Interviewer: The target is a DUF5666 domain-containing protein from Planctomycetota.

Target sequence: MSDAPIITGPKSVGVLNKEDDGMVTLKVPGTDYQFKLVPKGETTSSNGEMISGIISAQAERVDVITAGGKFVEPVYGRPRRVQGMITGGDVAANVIIVNAGGAVVHAKLMDLQKAGDFMIGQNVSFDVKPGSTFELSK

Starting nanobody, numbered sequentially like the target: QVQLQESGGGLVQAGGSLRLSCAASGNILSTYAMGWYRQAPGKEREFVAAILTGGAISYADSVKGRFTISRDNAKNTVYLQMNSLKPEDTAVYYCASGLRSYWGQGTQVTVSS

Structure prediction before any mutation:
């Protein structure tokens, strides 16, 4: 049986604050990004310290593009659109890992698309559904 | 276990052509995109071209118009036709399947001026 490695991209990093509504905000130092995310697992405010974790999102149709920057839109709030370079993925989970500059996003694909059809190094652009999560790394 | 075997590299003068082949030992072309990467001495590995299971094709900007990726599903083989070769195309060329870190052994392409 093949144990071919499943490439997972680097984690997202930032300062984490737990909000009154049960969401978390990940502020990315050196940028204006403040991502509002659903906590997955145990989370606490990082009290100004840098932490790392996994941002996961449900992608709508993923388009391969030839050029463009790396970004997440909007800068403030829940992620709605992601653009960046594929750095890894998980075929069994149907996930691609995208370096979007200010964040690394683990994007679950719609059933109509297969992660195995994407290559590391491709540039992609896609919208994401509400409910992107953040899971703190230990 | 899936194996990937590259062939077709060699020494060629600038302006010349080569055709690389990647034979897969497993039946993976229907499940995974196939692609080519290259690595020149002292540089990071870079994407060259990919072909999806449904036939969609993507190229790096540096090779567009000069390189053509294709596949033969009956032979379980992917090809890279490289035309108008330049010295900066000199590299080890690797075949890879989509999103797997499994690579072939590579085939050296050397383009002399």
């Amino acid at each position: 049986m093949s144990d071919a490695p499943i490439i997972t991209g680097p984690k997202s990093v930032g300062v984490l604050n737990k909000e009154d509504d049960g969401m978390v905000t990940l502020k990315v130092p050196g940028t204006d990004y403040q991502f509002k995310l659903v906590p997955k697992g145990e989370t606490t405010s990082s009290n100004g310290e840098m932490i790392s974790g996994i941002i996961s999102a449900q992608a709508e149709r993923v388009d391969v593009i030839t050029a463009g920057g790396k970004f997440v839109e909007p800068v403030y709030g829940r992620p709605r659109r992601v653009q960046g370079m594929i750095t890894g993925g998980d075929v069994a989970a149907n996930v691609i890992i995208v370096n979007a500059g200010g964040a690394v996003v683990h994007a679950k694909l719609m059933d109509l698309q297969k992660a195995g059809d994407f290559m590391i190094g491709q540039n992609v652009s896609f919208d994401v559904k509400p409910g992107s999560t953040f899971e703190l790394s230990k | 276990q899936v194996q990937l075997q590259e062939s077709g590299g060699g020494l060629v003068q600038a302006g010349g052509s080569l055709r690389l082949s990647c034979a897969a030992s497993g039946n993976i072309l229907s499940t995974y995109a196939m692609g080519w990467y290259r690595q020149a001495p002292g540089k990071e590995r870079e994407f060259v071209a990919a072909i999806l299971t449904g036939g969609a094709i993507s190229y790096a900007d540096s090779v567009k118009g000069r390189f053509t990726i294709s596949r033969d599903n009956a032979k379980n083989t992917v090809y890279l036709q490289m035309n108008s070769l330049k010295p900066e195309d000199t590299a080890v060329y690797y075949c890879a399947s989509g999103l797997r870190s499994y690579w072939g052994q590579g085939t050296q392409v050397t383009v002399s001026s």

All structures and binding effects here come from computation rather than measurement.

Interviewer: The first step is G98->Y, in the binder's CDR3. What happens?

Designer: G98 lies in faint contact with the target's V91, G116, F118 and M119. The edit ranks worse, so the starting design remains the parent. Tyrosine yields no reliable binding pose, perhaps because its ring cannot fit where glycine has only a hydrogen.

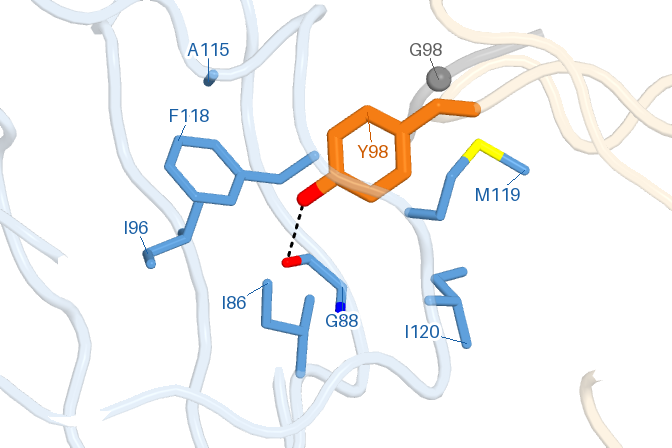
G98->Y near the target's A115, F118, M119 and I120, with the old side chain gray, the new one orange and target residues blue. The close-ups each come from a single predicted structure, whose polar contacts are dashed; the text goes by what most predictions agree on, which may be fewer bonds.

Interviewer: And its CDR3 neighbor, S97->V?

Designer: S97 just grazes the target's M119. Valine is predicted to be damaging and is dropped. The complex has no convincing pose; a branched side chain may disturb the base of the loop.

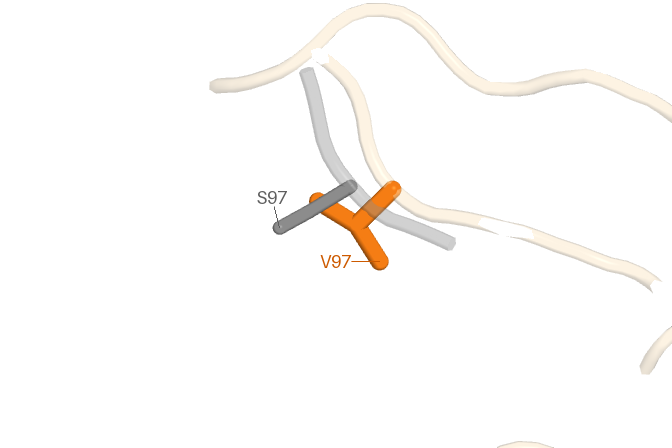
S97->V, with no target residue near enough to show.

Interviewer: What about R100->N, further along CDR3?

Designer: R100 brushes the target's A4 and I7. This edit ranks better and becomes the parent. Asparagine finds no lasting contact, and the binder's Y37 loses its hydrogen bond to the target's I120 backbone, so the contacts don't explain the gain. Shedding a long, positive side chain may help.

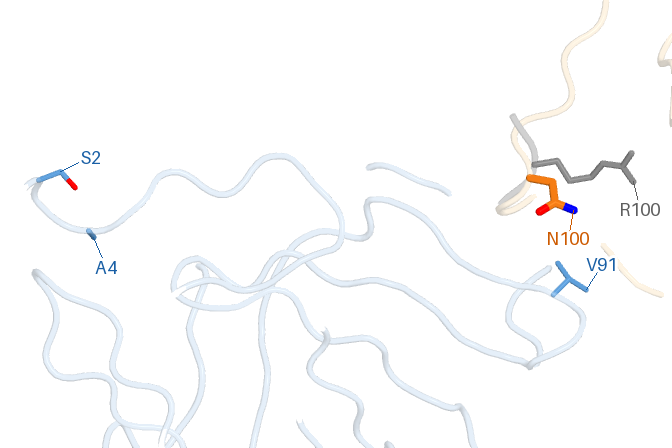
R100->N with the target's S2, A4 and V91.

Interviewer: Suppose that position then takes lysine, N100->K.

Designer: N100 has no stable partner on the target. With lysine the modelled interaction gets much weaker, and asparagine stays. No dependable pose emerges, which fits the idea that a long, positive side chain is unwelcome here.

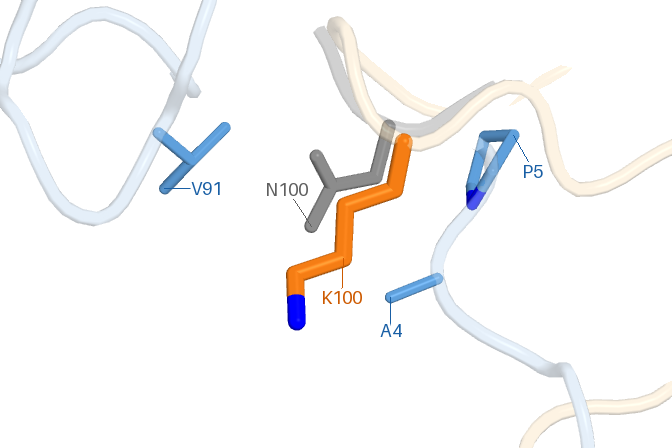
N100->K with the target's A4, P5 and V91.

Interviewer: In CDR2, how does L52->M fare?

Designer: L52 rests against the target's D117. Methionine ranks worse and is discarded. It hardly reaches D117, so it probably gives up leucine's packing while offering the aspartate no good polar partner.

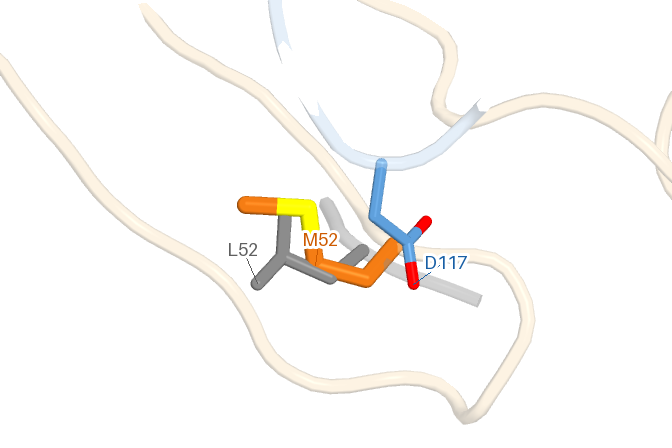
L52->M beside the target's D117.

Interviewer: Back in CDR3, what does N100->I do?

Designer: N100 still lacks a consistent target contact. The modelled interaction gets weaker, leaving the parent unchanged. Isoleucine finds no partner either, although the binder's Y37 regains its bond to the target's I120 and the binder's L99 gains packing against the target's V91 and F118. Those additions leave the decline unexplained.

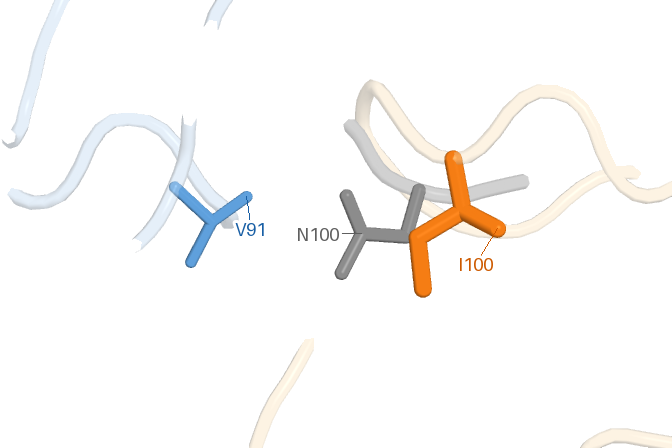
N100->I with the target's V91.

Interviewer: And L52->Q in CDR2?

Designer: Again the starting point is leucine lying against the target's D117. Glutamine is predicted to be strongly advantageous, and it joins N100 in the parent. It keeps that packing and adds a hydrogen bond to the D117 backbone. In CDR1, Y32 gains contact with the target's G116, and A33 with F118 and M119. An amide likely suits this polar spot and helps the neighboring loop settle.

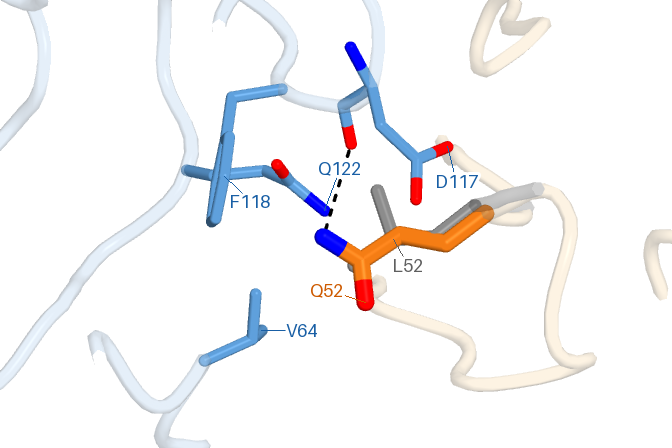
L52->Q, with the old binder overlaid on the new pose, near the target's V64, D117, F118 and Q122.

Interviewer: What comes of A56->G, also in CDR2?

Designer: A56 makes no persistent contact with the target. The edit is predicted to be tolerated, ranking about level, and is not carried forward. Glycine makes no such contact either, so the methyl group seems to matter little.

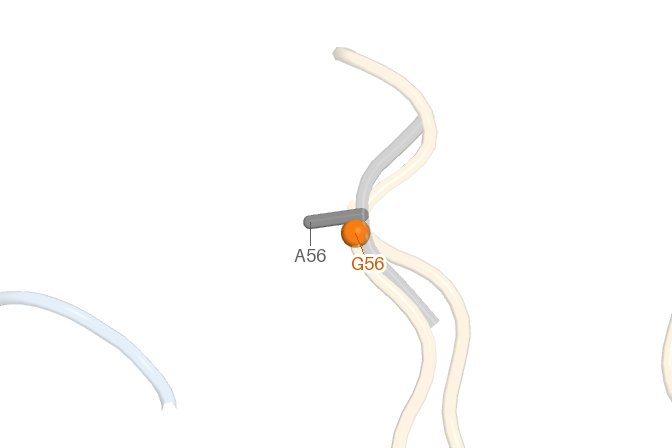
A56->G, with no target residue within drawing range.

Interviewer: How about A50->Y, at the start of that loop?

Designer: A50 nestles against the target's M119 and Q122. Tyrosine ranks worse, so alanine stays. The new residue hydrogen-bonds to Q122 but loses the packing. The binder's L99 and N100 gain contacts, while its A33 loses a backbone hydrogen bond to the target's D117 and its packing on F118 and M119. The large ring may push CDR1 out of place.

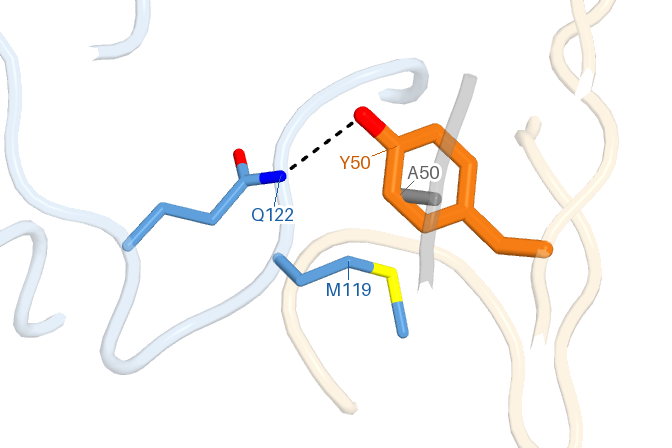
A50->Y with the target's M119 and Q122.

Interviewer: In CDR1, the next edit is A33->G.

Designer: A33 hydrogen-bonds through its backbone to the target's G116 and D117, and touches D117, F118 and M119. With glycine the modelled interaction gets stronger, and this becomes the parent. The packing goes, but the backbone bonds survive. The binder's Q52 now reaches the target's F118, and its L99 reaches G88 and M119. Removing the methyl may let the surfaces sit closer, outweighing the loss of Q52's hydrogen bond and of binder F47's contact with target Q122.

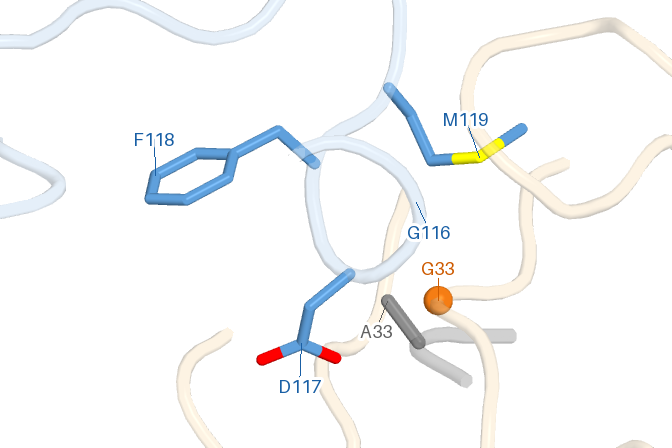
A33->G against the target's G116, D117, F118 and M119.

Interviewer: What follows from Q52->F in CDR2?

Designer: Q52 now lies against the target's D117 and F118. Phenylalanine is predicted to be severely damaging and is not kept. It touches the same residues, but the binder's A50 loses the target's M119 and Q122, and the framework's F47 shifts onto them from G121. A bulky, nonpolar ring beside aspartate plausibly upsets the fit. Glutamine outranks every hydrophobic residue tried here.

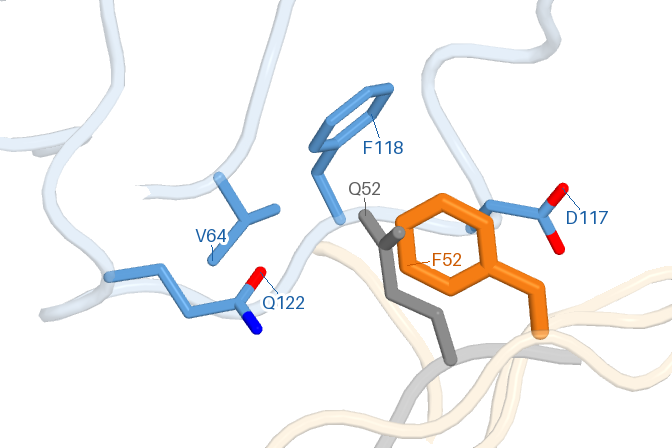
Q52->F among the target's V64, D117, F118 and Q122.

Interviewer: And S101->L, toward the end of CDR3?

Designer: S101 lightly touches the target's A4 and V91. Leucine ranks far worse, so the parent stands. It only skims V91, while the binder's A50 and S58 lose packing against the target's Q122, and its Q52 loses F118. The added bulk may tilt the binder, with the cost appearing in CDR2.

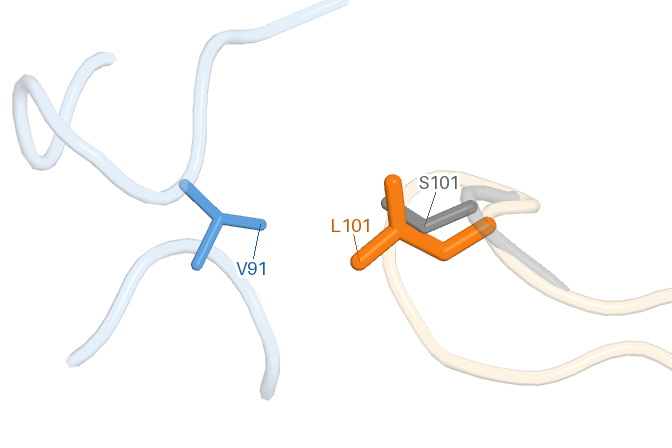
S101->L near the target's V91.

Interviewer: What does I57->P do in CDR2?

Designer: I57 makes only glancing contact with the target's V64. The modelled interaction gets far weaker, and isoleucine is retained. Proline has no regular target contact, and the binder's Q52, S58 and L99 lose packing against the target's F118, Q122 and G88, respectively. Proline restricts the backbone and lacks an amide hydrogen, so it may distort this strand.

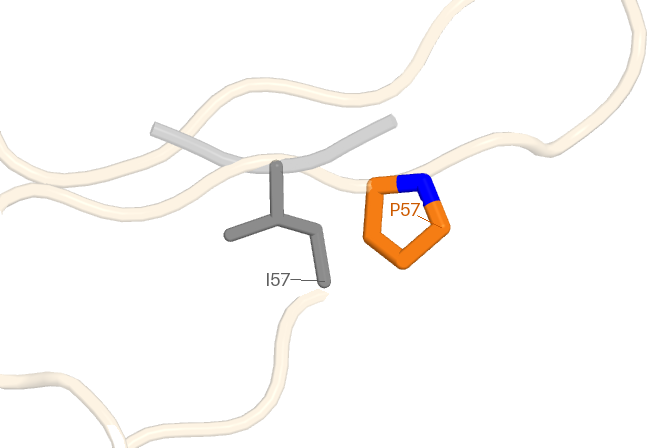
I57->P, with no target residue close enough to appear.

Interviewer: Returning to CDR3, what about G98->T?

Designer: G98 sits at the edge of contact with the target's V91, G116, F118 and M119. Threonine ranks much worse and is set aside. As with tyrosine, no trustworthy pose results. Since even a modest side chain does this, the site probably needs glycine's tiny size or backbone freedom.

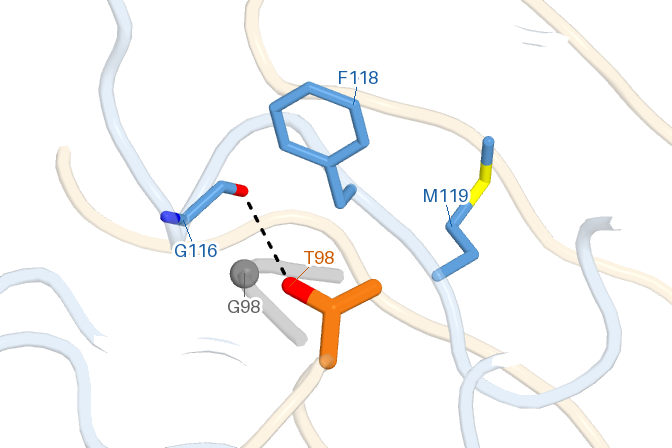
G98->T near the target's G116, F118 and M119.

Interviewer: And G35->A, at the end of CDR1?

Designer: G35 scarcely meets the target's M119. Alanine is predicted to be tolerated, with no clear gain, so the parent keeps glycine. The methyl does settle against M119, and the binder's F47 picks up the target's Q122. However, the binder's Y37 loses M119 and its Q52 loses F118, which looks like an even trade.

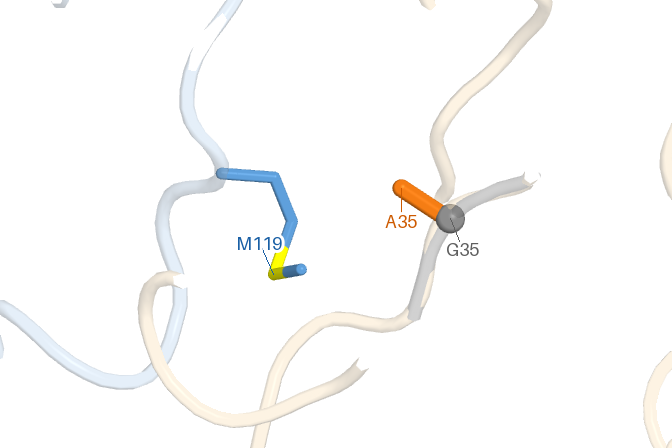
G35->A beside the target's M119.

Interviewer: What happens with N100->R, restoring the original CDR3 residue?

Designer: In this parent, N100 touches the target's I120 and hydrogen-bonds to its backbone. The reversal is predicted to be damaging and is dropped. Arginine keeps the packing but loses the bond, while the binder's Q52 and L99 lose the target's F118 and G88. The short amide seems better placed to reach that backbone, though it also ranked better before the bond appeared.

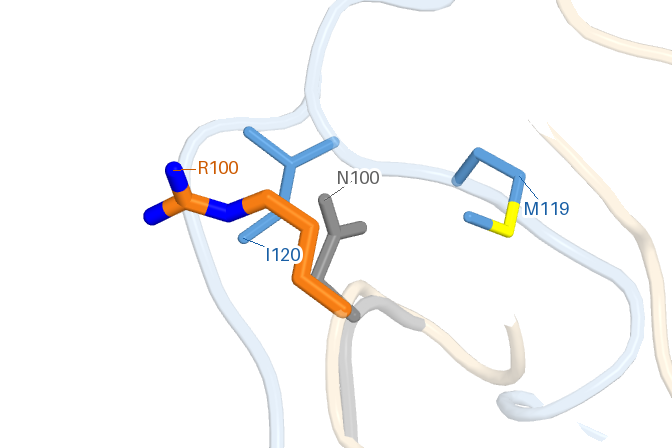
N100->R with the target's M119 and I120.

Interviewer: Which design comes out on top?

Designer: The one carrying A33->G/L52->Q/R100->N. It ranks far better than the start, with a confidently predicted interface.

Final sequence: QVQLQESGGGLVQAGGSLRLSCAASGNILSTYGMGWYRQAPGKEREFVAAIQTGGAISYADSVKGRFTISRDNAKNTVYLQMNSLKPEDTAVYYCASGLNSYWGQGTQVTVSS

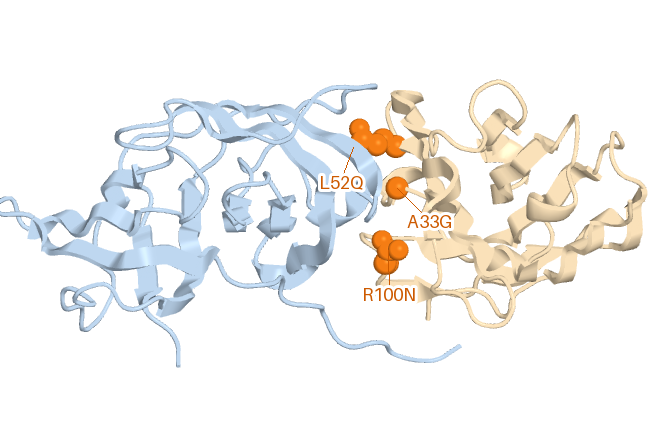
The whole final complex, with the target pale blue, the binder pale orange and side chains that differ from the start as orange spheres.

Interviewer: So what does this target want from a binder?

Designer: The predictions favor a close fit along the target's A115 to Q122, with many hydrogen bonds involving backbone atoms. The binder's G33 bonds to the target's G116 and D117, T53 to D117, L99 to F118, Y37 and N100 to I120, and S58 to Q122. Hydrophobic packing comes from the binder's L99, against the target's G88, G89, V91, A115, F118 and M119, and from its Y37 and A50 around M119. L99, Y37, T53 and S58 are never varied, so their roles rest on contacts alone.

On the binder, the predictions favor glycine at 33 and 98, small residues at 50, 97 and 101, glutamine at 52 and asparagine at 100. Positions 35 and 56 accept either glycine or alanine. They disfavor extra bulk at the small sites, hydrophobic residues at 52, long positive side chains or isoleucine at 100, and proline at 57.